# Designing a nanobody against an MmcQ/YjbR family DNA-binding protein

Target, from Galliscardovia ingluviei: MDFIALAKQIAQELPAAEIYPFADRWDAARVREKWFALFTEHQGNAIINLKADPADAKLLCETYEGITPGYHMNKKHWISVYAHKDVNDQLLRELIIDSYLNVVASLPKAMQPVHPERFARESSSPQSVL

Starting nanobody, numbered sequentially: DVQLVESGGGLVQPGGSLRLSCAASGRTVSDYNMGWFRQAPGKEREFVVAILADGYTIDAVSLEGRFTISRDNAKNTVYLQINSLRPEDTAVYYCASNDEDSDMPLLQVDGVDYWGQGTLVTVSS

Backbone model:
Amino acid sequence: MDFIALAKQIAQELPAAEIYPFADRWDAARVREKWFALFTEHQGNAIINLKADPADAKLLCETYEGITPGYHMNKKHWISVYAHKDVNDQLLRELIIDSYLNVVASLPKAMQPVHPERFARESSSPQSVL
Amino acid sequence: DVQLVESGGGLVQPGGSLRLSCAASGRTVSDYNMGWFRQAPGKEREFVVAILADGYTIDAVSLEGRFTISRDNAKNTVYLQINSLRPEDTAVYYCASNDEDSDMPLLQVDGVDYWGQGTLVTVSS
């Protein structure tokens, strides 16, 4: 499965997540109308834009060659993830789930499709069945 | 204080063209994301087109390229050129901008920090 297809599959599997075409060559993933991922291409390179806390975003961009500040996004809160040997499938999954949970945590509690702290523990646990 | 003032709305015939203007004060249009949204009667406000601070433009896929944004830095003004007007384009059109640290991009209503008052475009049926 290619890089962007895997990213979209991970995003689509998240509770109440929806992917739709937003603009020419841009798809967006949303939960309760709020974006947690954007998918685009530039010069043939797939780009996955994700939310991250500013401190995490800074650290990720410094640590991984395949991660940069958000492509055409607010660079304080968004990162871009590219297909790169230092970004394996597990890291990609964790980044997408973290972005989703950042957005879910910002929703009114009645609108949250999952309990974000519980979902985070169960998703990152080696014993998790989620 | 950031203020955005739209003008140029009015009654137009189907197939016609119209140019809307957004005069900005309190910020330089070339240094910030600027965009246009619209709200048709009985509908929610929706994204139309944006020009980002770096000059990159994005337009909603549903509008089929009929909407073009541009800016005139000398007049500190942003324009919306609407071509091939259709009755479904009838709406109040809003100029919009956001700050660089906004949580969401200027491509959604939630990403907008500053709205104009709107200008009405009516396309005869």
């Amino acid at each position: 499965m290619d890089f962007i297809a895997l990213a979209k599959q991970i995003a689509q599997e998240l509770p109440a997540a929806e992917i739709y075409p937003f603009a020419d060559r841009w798809d967006a993933a949303r939960v309760r109308e709020k974006w947690f991922a954007l998918f685009t291409e530039h010069q043939g390179n797939a780009i996955i834009n994700l939310k991250a806390d500013p401190a995490d975003a800074k650290l990720l961009c410094e640590t991984y060659e395949g991660i940069t500040p958000g492509y055409h996004m607010n660079k304080k809160h968004w990162i871009s993830v590219y297909a790169h040997k230092d970004v394996n499938d597990q890291l990609l999954r964790e980044l997408i789930i973290d972005s989703y949970l950042n957005v879910v945590a910002s929703l009114p509690k009645a609108m949250q499709p999952v309990h974000p702290e519980r979902f985070a523990r169960e998703s990152s646990s080696p014993q998790s069945v989620l | 204080d950031v203020q955005l003032v739209e003008s140029g709305g009015g009654l137009v015939q189907p197939g016609g063209s119209l140019r809307l203007s957004c005069a900005a004060s309190g910020r330089t249009v070339s240094d910030y994301n600027m965009g246009w949204f619209r709200q048709a009667p009985g509908k929610e406000r929706e994204f139309v087109v944006a020009i980002l601070a770096d000059g990159y433009t994005i337009d909603a896929v549903s509008l089929e390229g009929r909407f073009t944004i541009s800016r005139d830095n000398a007049k500190n003004t942003v324009y919306l050129q609407i071509n091939s007007l259709r009755p479904e384009d009838t709406a109040v059109y809003y100029c919009a901008s956001n700050d660089e640290d906004s949580d969401m991009p200027l491509l959604q209503v939630d990403g907008v920090d500053y709205w104009g008052q709107g200008t009405l475009v009516t396309v005869s049926s």

All structures and effects on binding are computed predictions, not measurements.

## Tyrosine 56 to glutamate, aspartate 59 to lysine, aspartate 99 to glutamate

Are these binder substitutions positive, negative or null for predicted affinity? Strongly negative, so the starting nanobody remains the working design. Tyr56 in CDR2 hydrogen-bonds to target Trp26 and packs against it and His72, whereas the replaced aspartates only graze the target. The variant has no reliable pose, possibly because glutamate cannot replace that ring.

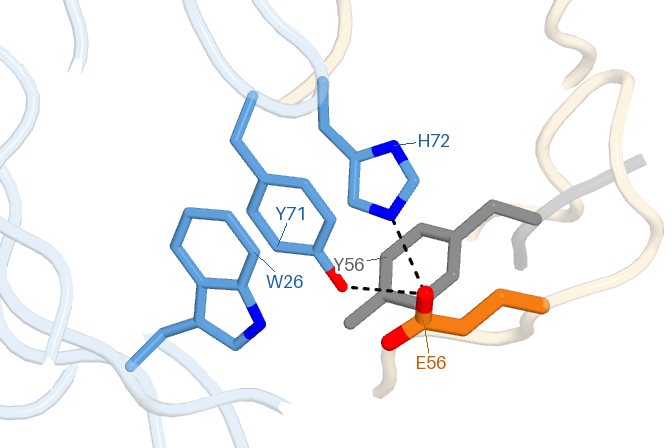
Tyrosine 56 to glutamate near target Trp26 and His72, with the old side chain gray, the new orange and the target blue. Throughout, dashed lines are the polar contacts of just the one model drawn; the description keeps to bonds found in a majority of the models.

## Aspartate 103 to glycine, glutamine 108 to leucine

What do these CDR3 substitutions do to predicted binding strength? It increases, and this becomes the working design. Gly103 gives up a salt bridge to target Lys51. Leu108 loses a hydrogen bond to target Glu33 but still packs on Trp35, a suitable nonpolar partner.

The pose shifts: binder Phe47 and Val61 leave target Phe22, Met104 gains target Phe22 and Trp26, and Asp59 pairs backbones with target Asp24. The new fit may outweigh the lost bonds.

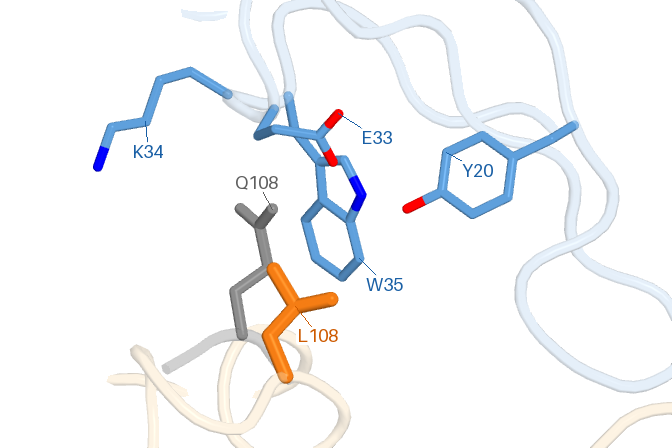
Glutamine 108 to leucine near target Glu33 and Trp35.

## Tyrosine 56 to leucine, aspartate 101 to tyrosine

Is this design predicted to bind more strongly? No, far more weakly, and it is dropped without a dependable pose. Leucine cannot reproduce Tyr56's hydrogen bond to target Trp26, while tyrosine adds bulk where Asp101 brushes target Met73 and Asn74. Either could contribute.

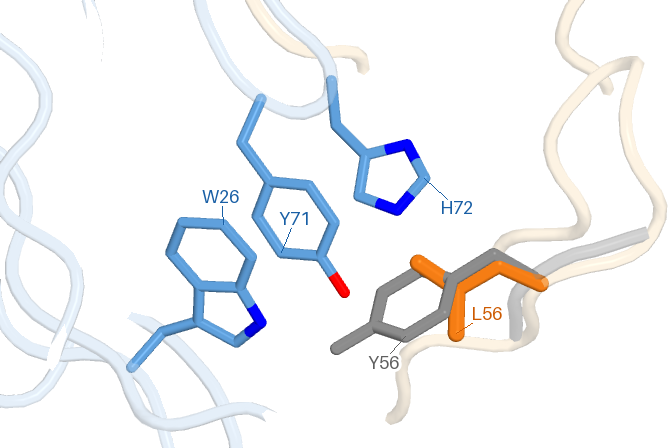
Tyrosine 56 to leucine, overlaid on the earlier pose, near target Trp26 and His72.

## Leucine 52 to serine, aspartate 101 to asparagine, glycine 103 to arginine

How does this variant bind compared with the working design? Much more weakly, by prediction, and it is discarded. Its placement is uncertain. Serine probably offers too little surface to replace Leu52 against target His72, and arginine may crowd the spot where Gly103 skims that histidine.

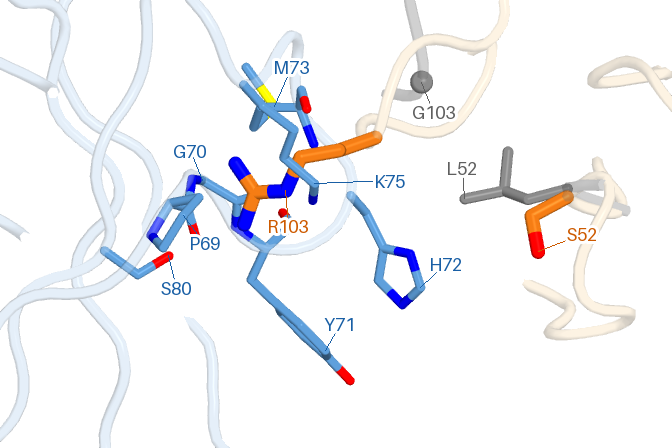
Glycine 103 to arginine and leucine 52 to serine, overlaid on the earlier pose, near target Tyr71, His72 and Met73.

## Methionine 104 to leucine, proline 105 to glutamate

Where does this design land relative to the working design? Above it in predicted binding, and it takes over. Leu104 keeps packing on target Trp26, His72 and Met73 and retains the backbone bond to His72, but releases Phe22, Trp35 and Leu38. Glu105 trades proline's packing on target Trp35 and Met73 for a hydrogen bond to Trp78. Neither substitution can be credited alone.

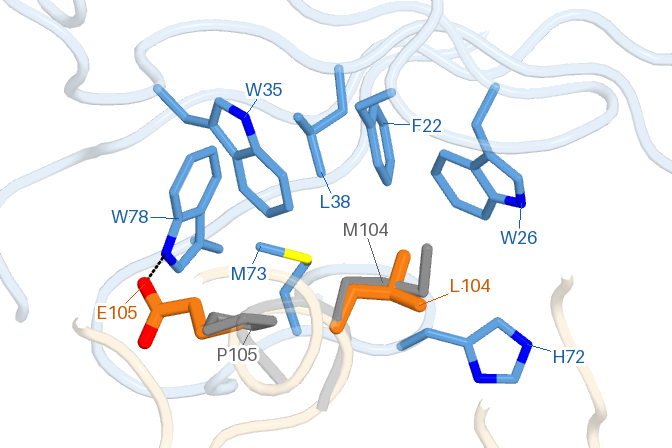
Methionine 104 to leucine and proline 105 to glutamate near target Trp26, His72, Met73 and Trp78.

## Threonine 57 to valine, leucine 104 to glycine, leucine 107 to glycine

Do these substitutions undermine the working design? Yes, predicted binding falls sharply, and they are rejected. Gly104 loses all of leucine's steady contacts, and Gly107 no longer packs on target Phe22. The pose shifts, and binder Glu105 loses target Trp78. Removing both hydrophobic anchors probably matters more than changing the peripheral Thr57.

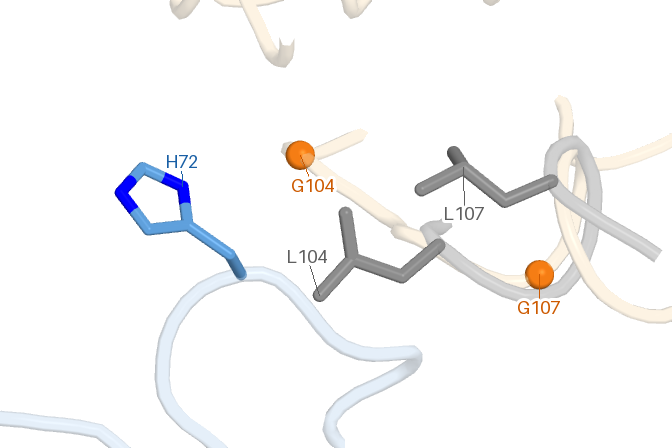
Leucine 104 and leucine 107 to glycine near target His72, with the old binder overlaid on the new pose.

## Isoleucine 58 to leucine, glycine 103 to serine, leucine 108 to tryptophan

Is this set positive, negative or null for affinity? Very negative, most likely, and it is set aside. Leu58 keeps target Ala23 but loses Trp26, Ser103 gains packing on target His72 and Met73, and Trp108 still rests on target Trp35. Binder Asp59 now lies close to target Asp24, suggesting repulsion, though the contacts hardly explain so large a drop.

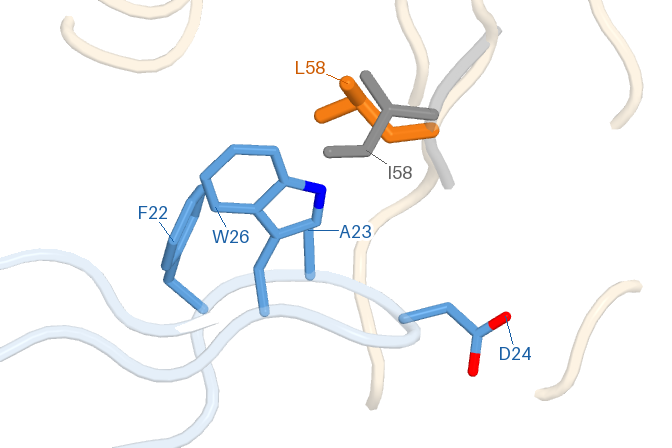
Isoleucine 58 to leucine near target Ala23 and Trp26.

## Tyrosine 56 to histidine, glycine 103 to serine, glutamate 105 to methionine

What happens to predicted binding strength here? It decreases steeply, so the working design stays. No trustworthy pose emerges. Histidine may be too short to reach target Trp26 as tyrosine does, serine restricts the backbone more than glycine, and methionine is a poor hydrogen-bond partner for target Trp78.

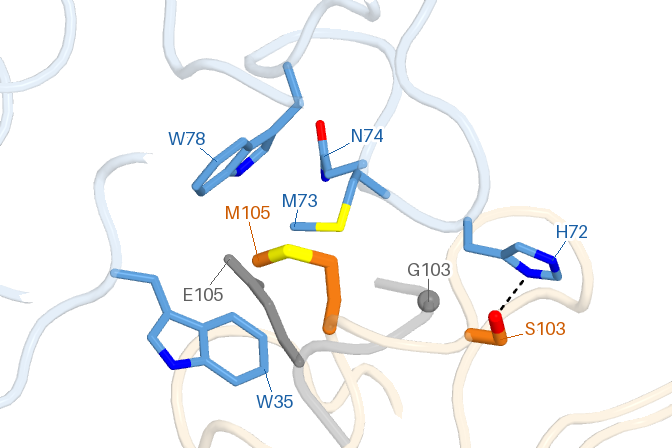
Glutamate 105 to methionine and glycine 103 to serine near target His72, Met73 and Trp78.

## Threonine 28 to alanine, isoleucine 58 to valine, glutamate 100 to lysine

Is this variant expected to bind more strongly? Yes, and it becomes the working design. Binder positions 28 and 100 make no steady contact before or after, and the smaller Val58 only grazes target Ala23 and Trp26, where isoleucine packs. The contacts do not explain the gain.

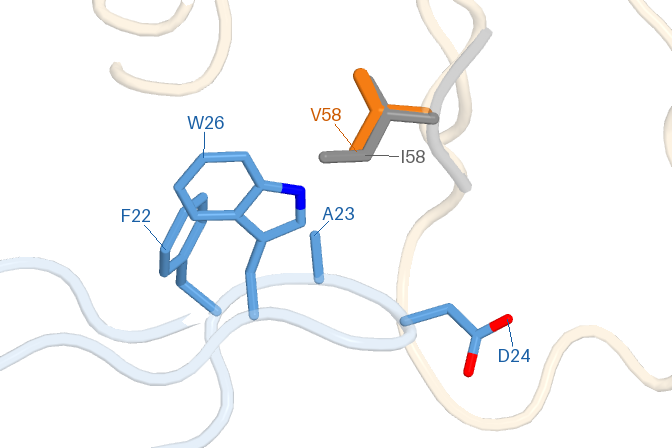
Isoleucine 58 to valine near target Ala23 and Trp26.

## Aspartate 59 to tyrosine, glutamate 105 to leucine

How does this design's predicted binding compare? It is about the same, so neither substitution is kept. Tyr59 preserves the bond to target Asp24, which uses only backbone atoms. Leu105 exchanges the hydrogen bond to target Trp78 for packing on Trp35 and Met73, apparently a fair trade.

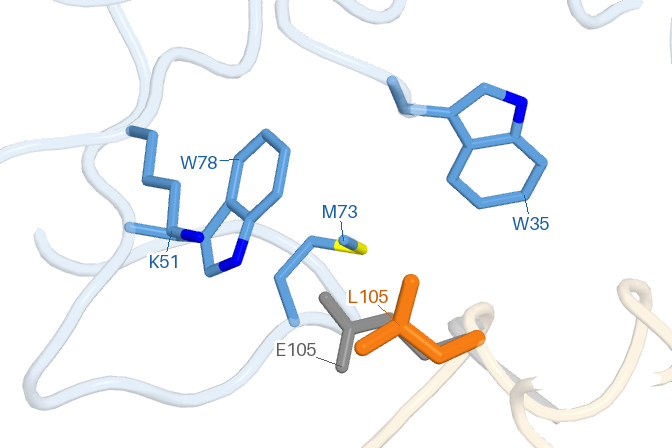
Glutamate 105 to leucine near target Trp35, Met73 and Trp78.

## Tyrosine 56 to glutamine, glycine 103 to serine, leucine 108 to phenylalanine

Where does this variant land? Far below the working design in predicted binding, and it goes no further. Its pose is unresolved. Glutamine can hydrogen-bond but lacks the ring Tyr56 lays against target His72. Added bulk at 103, or at 108 beside target Trp35, may also interfere.

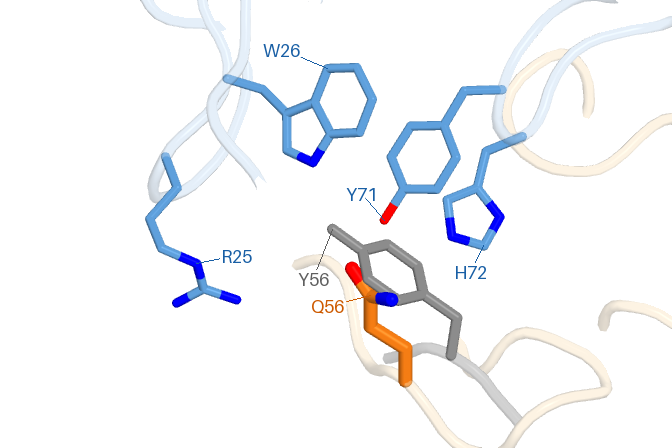
Tyrosine 56 to glutamine near target Trp26 and His72.

## Leucine 52 to arginine, glutamate 105 to aspartate

Does this pair weaken the working design? Yes, severely by prediction, and it is abandoned with no credible pose. Arginine brings charge to Leu52's nonpolar contact with target His72, and aspartate may be too short to inherit Glu105's bond to target Trp78.

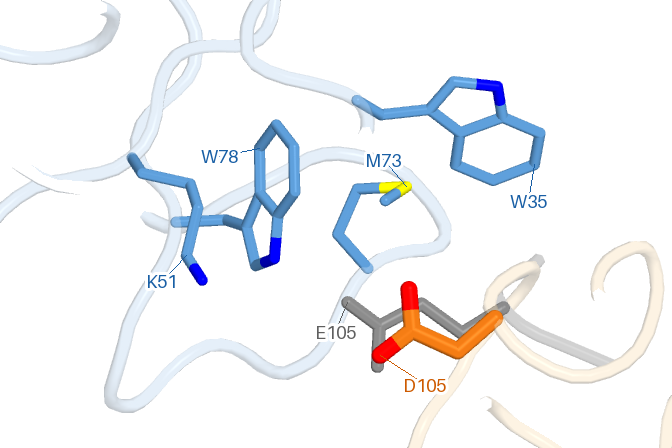
Glutamate 105 to aspartate near target Lys51 and Trp78.

## Lysine 100 to glutamate, serine 102 to lysine

Are these substitutions positive, negative or null for affinity? Null, most likely, and the working design stands. Binder position 100 stays off the target with either charge, and Lys102 brushes target Asn74 just as serine does. Their limited contact may explain the tolerance.

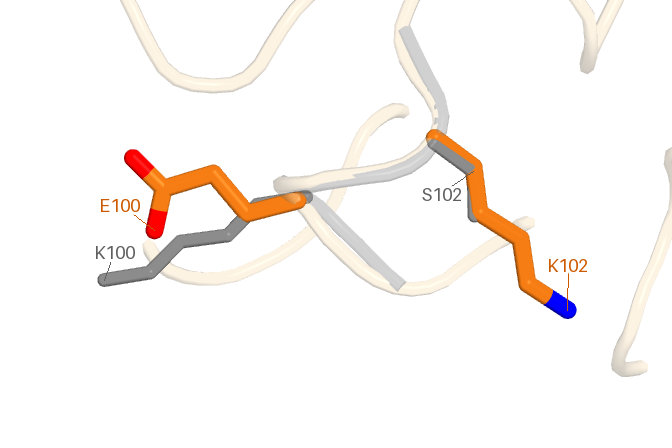
Lysine 100 to glutamate and serine 102 to lysine, with no target residue close enough to draw.

## Lysine 100 to proline, serine 102 to threonine, glutamate 105 to glycine

What is the impact on predicted binding strength? A large decrease, so the design is not adopted. Contacts at 100 and 102 are unchanged, but Gly105 loses the bond to target Trp78 and, unlike leucine, supplies almost no packing instead. Proline may also distort CDR3.

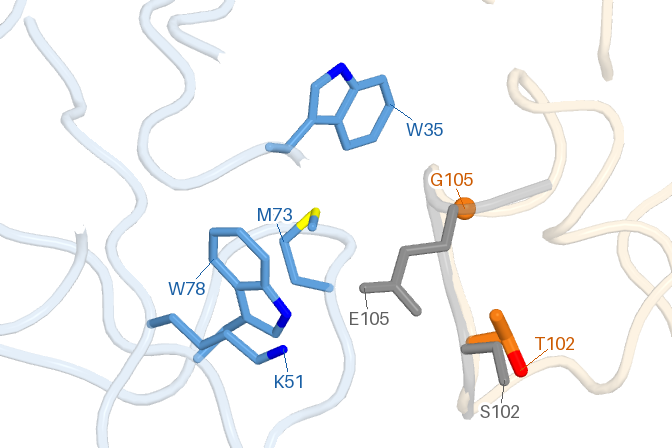
Glutamate 105 to glycine and serine 102 to threonine near target Trp35 and Trp78.

## Tyrosine 56 to phenylalanine, leucine 104 to methionine

Is this design predicted to bind more strongly? No, more weakly, and it is not kept. Phe56 packs on target Trp26 and His72 but has no hydroxyl to bond with Trp26. Met104 adds target Phe22, while binder Asp101 loses its backbone pairing with target Asn74. The lost bonds may outweigh the extra packing.

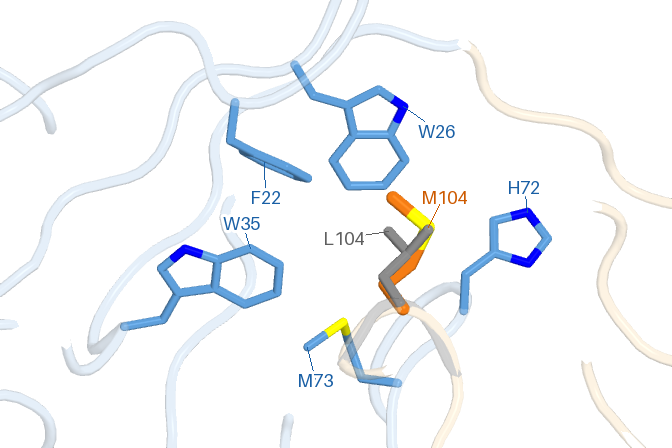
Leucine 104 to methionine near target Phe22, Trp26 and His72.

## Leucine 52 to tyrosine, aspartate 110 to asparagine

How does this variant compare with the working design? It is expected to bind far more weakly and is rejected. Tyr52 loses leucine's packing on target His72, and neutral Asn110 forfeits the salt bridge to target Lys34. Binder Asp101 again loses its backbone pairing with target Asn74. Any of these losses could contribute.

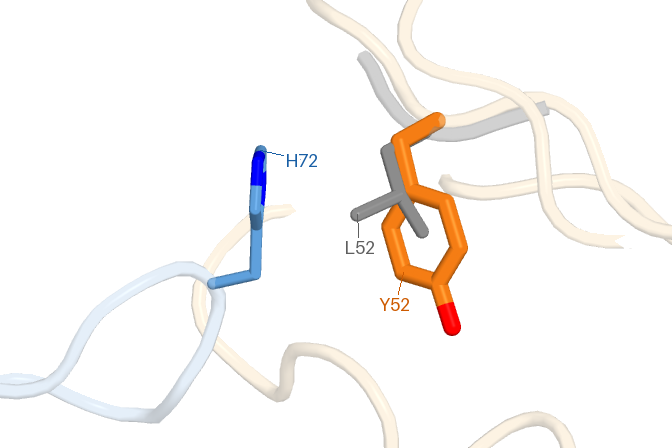
Leucine 52 to tyrosine near target His72.

## What this target wants from a binder

The best design, predicted to bind far better than the start, carries Ala28, Val58, Lys100, Gly103, Leu104, Glu105 and Leu108: DVQLVESGGGLVQPGGSLRLSCAASGRAVSDYNMGWFRQAPGKEREFVVAILADGYTVDAVSLEGRFTISRDNAKNTVYLQINSLRPEDTAVYYCASNDKDSGLELLLVDGVDYWGQGTLVTVSS

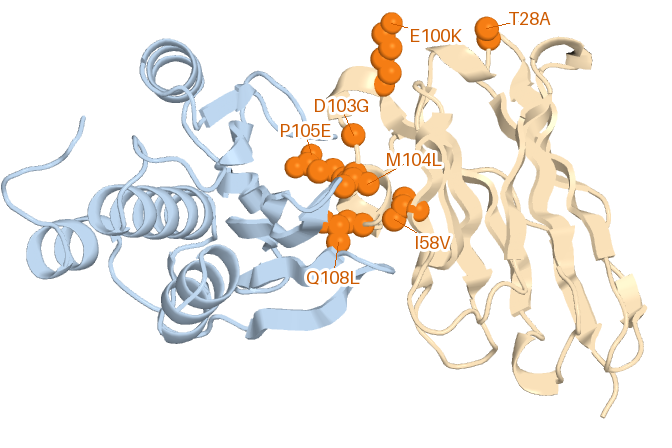
The final complex, target pale blue and binder pale orange, with substituted side chains as orange spheres.

The predictions favor binder Leu52, Tyr56 and Leu104 around target His72, with tyrosine's hydroxyl available to Trp26. They also favor leucines at 107 and 108 against target Phe22 and Trp35, and aspartate at 110 opposite target Lys34. Position 105 appears to accept glutamate bonding to target Trp78 or leucine packing nearby. Binder residues 59 and 101 contribute backbone bonds to target Asp24 and Asn74.

The predictions disfavor replacing Leu52 or Tyr56, enlarging Gly103, placing aromatics at 108, and cutting 104, 105 or 107 back to glycine. Because the substitutions always come in groups, these individual preferences remain inferences.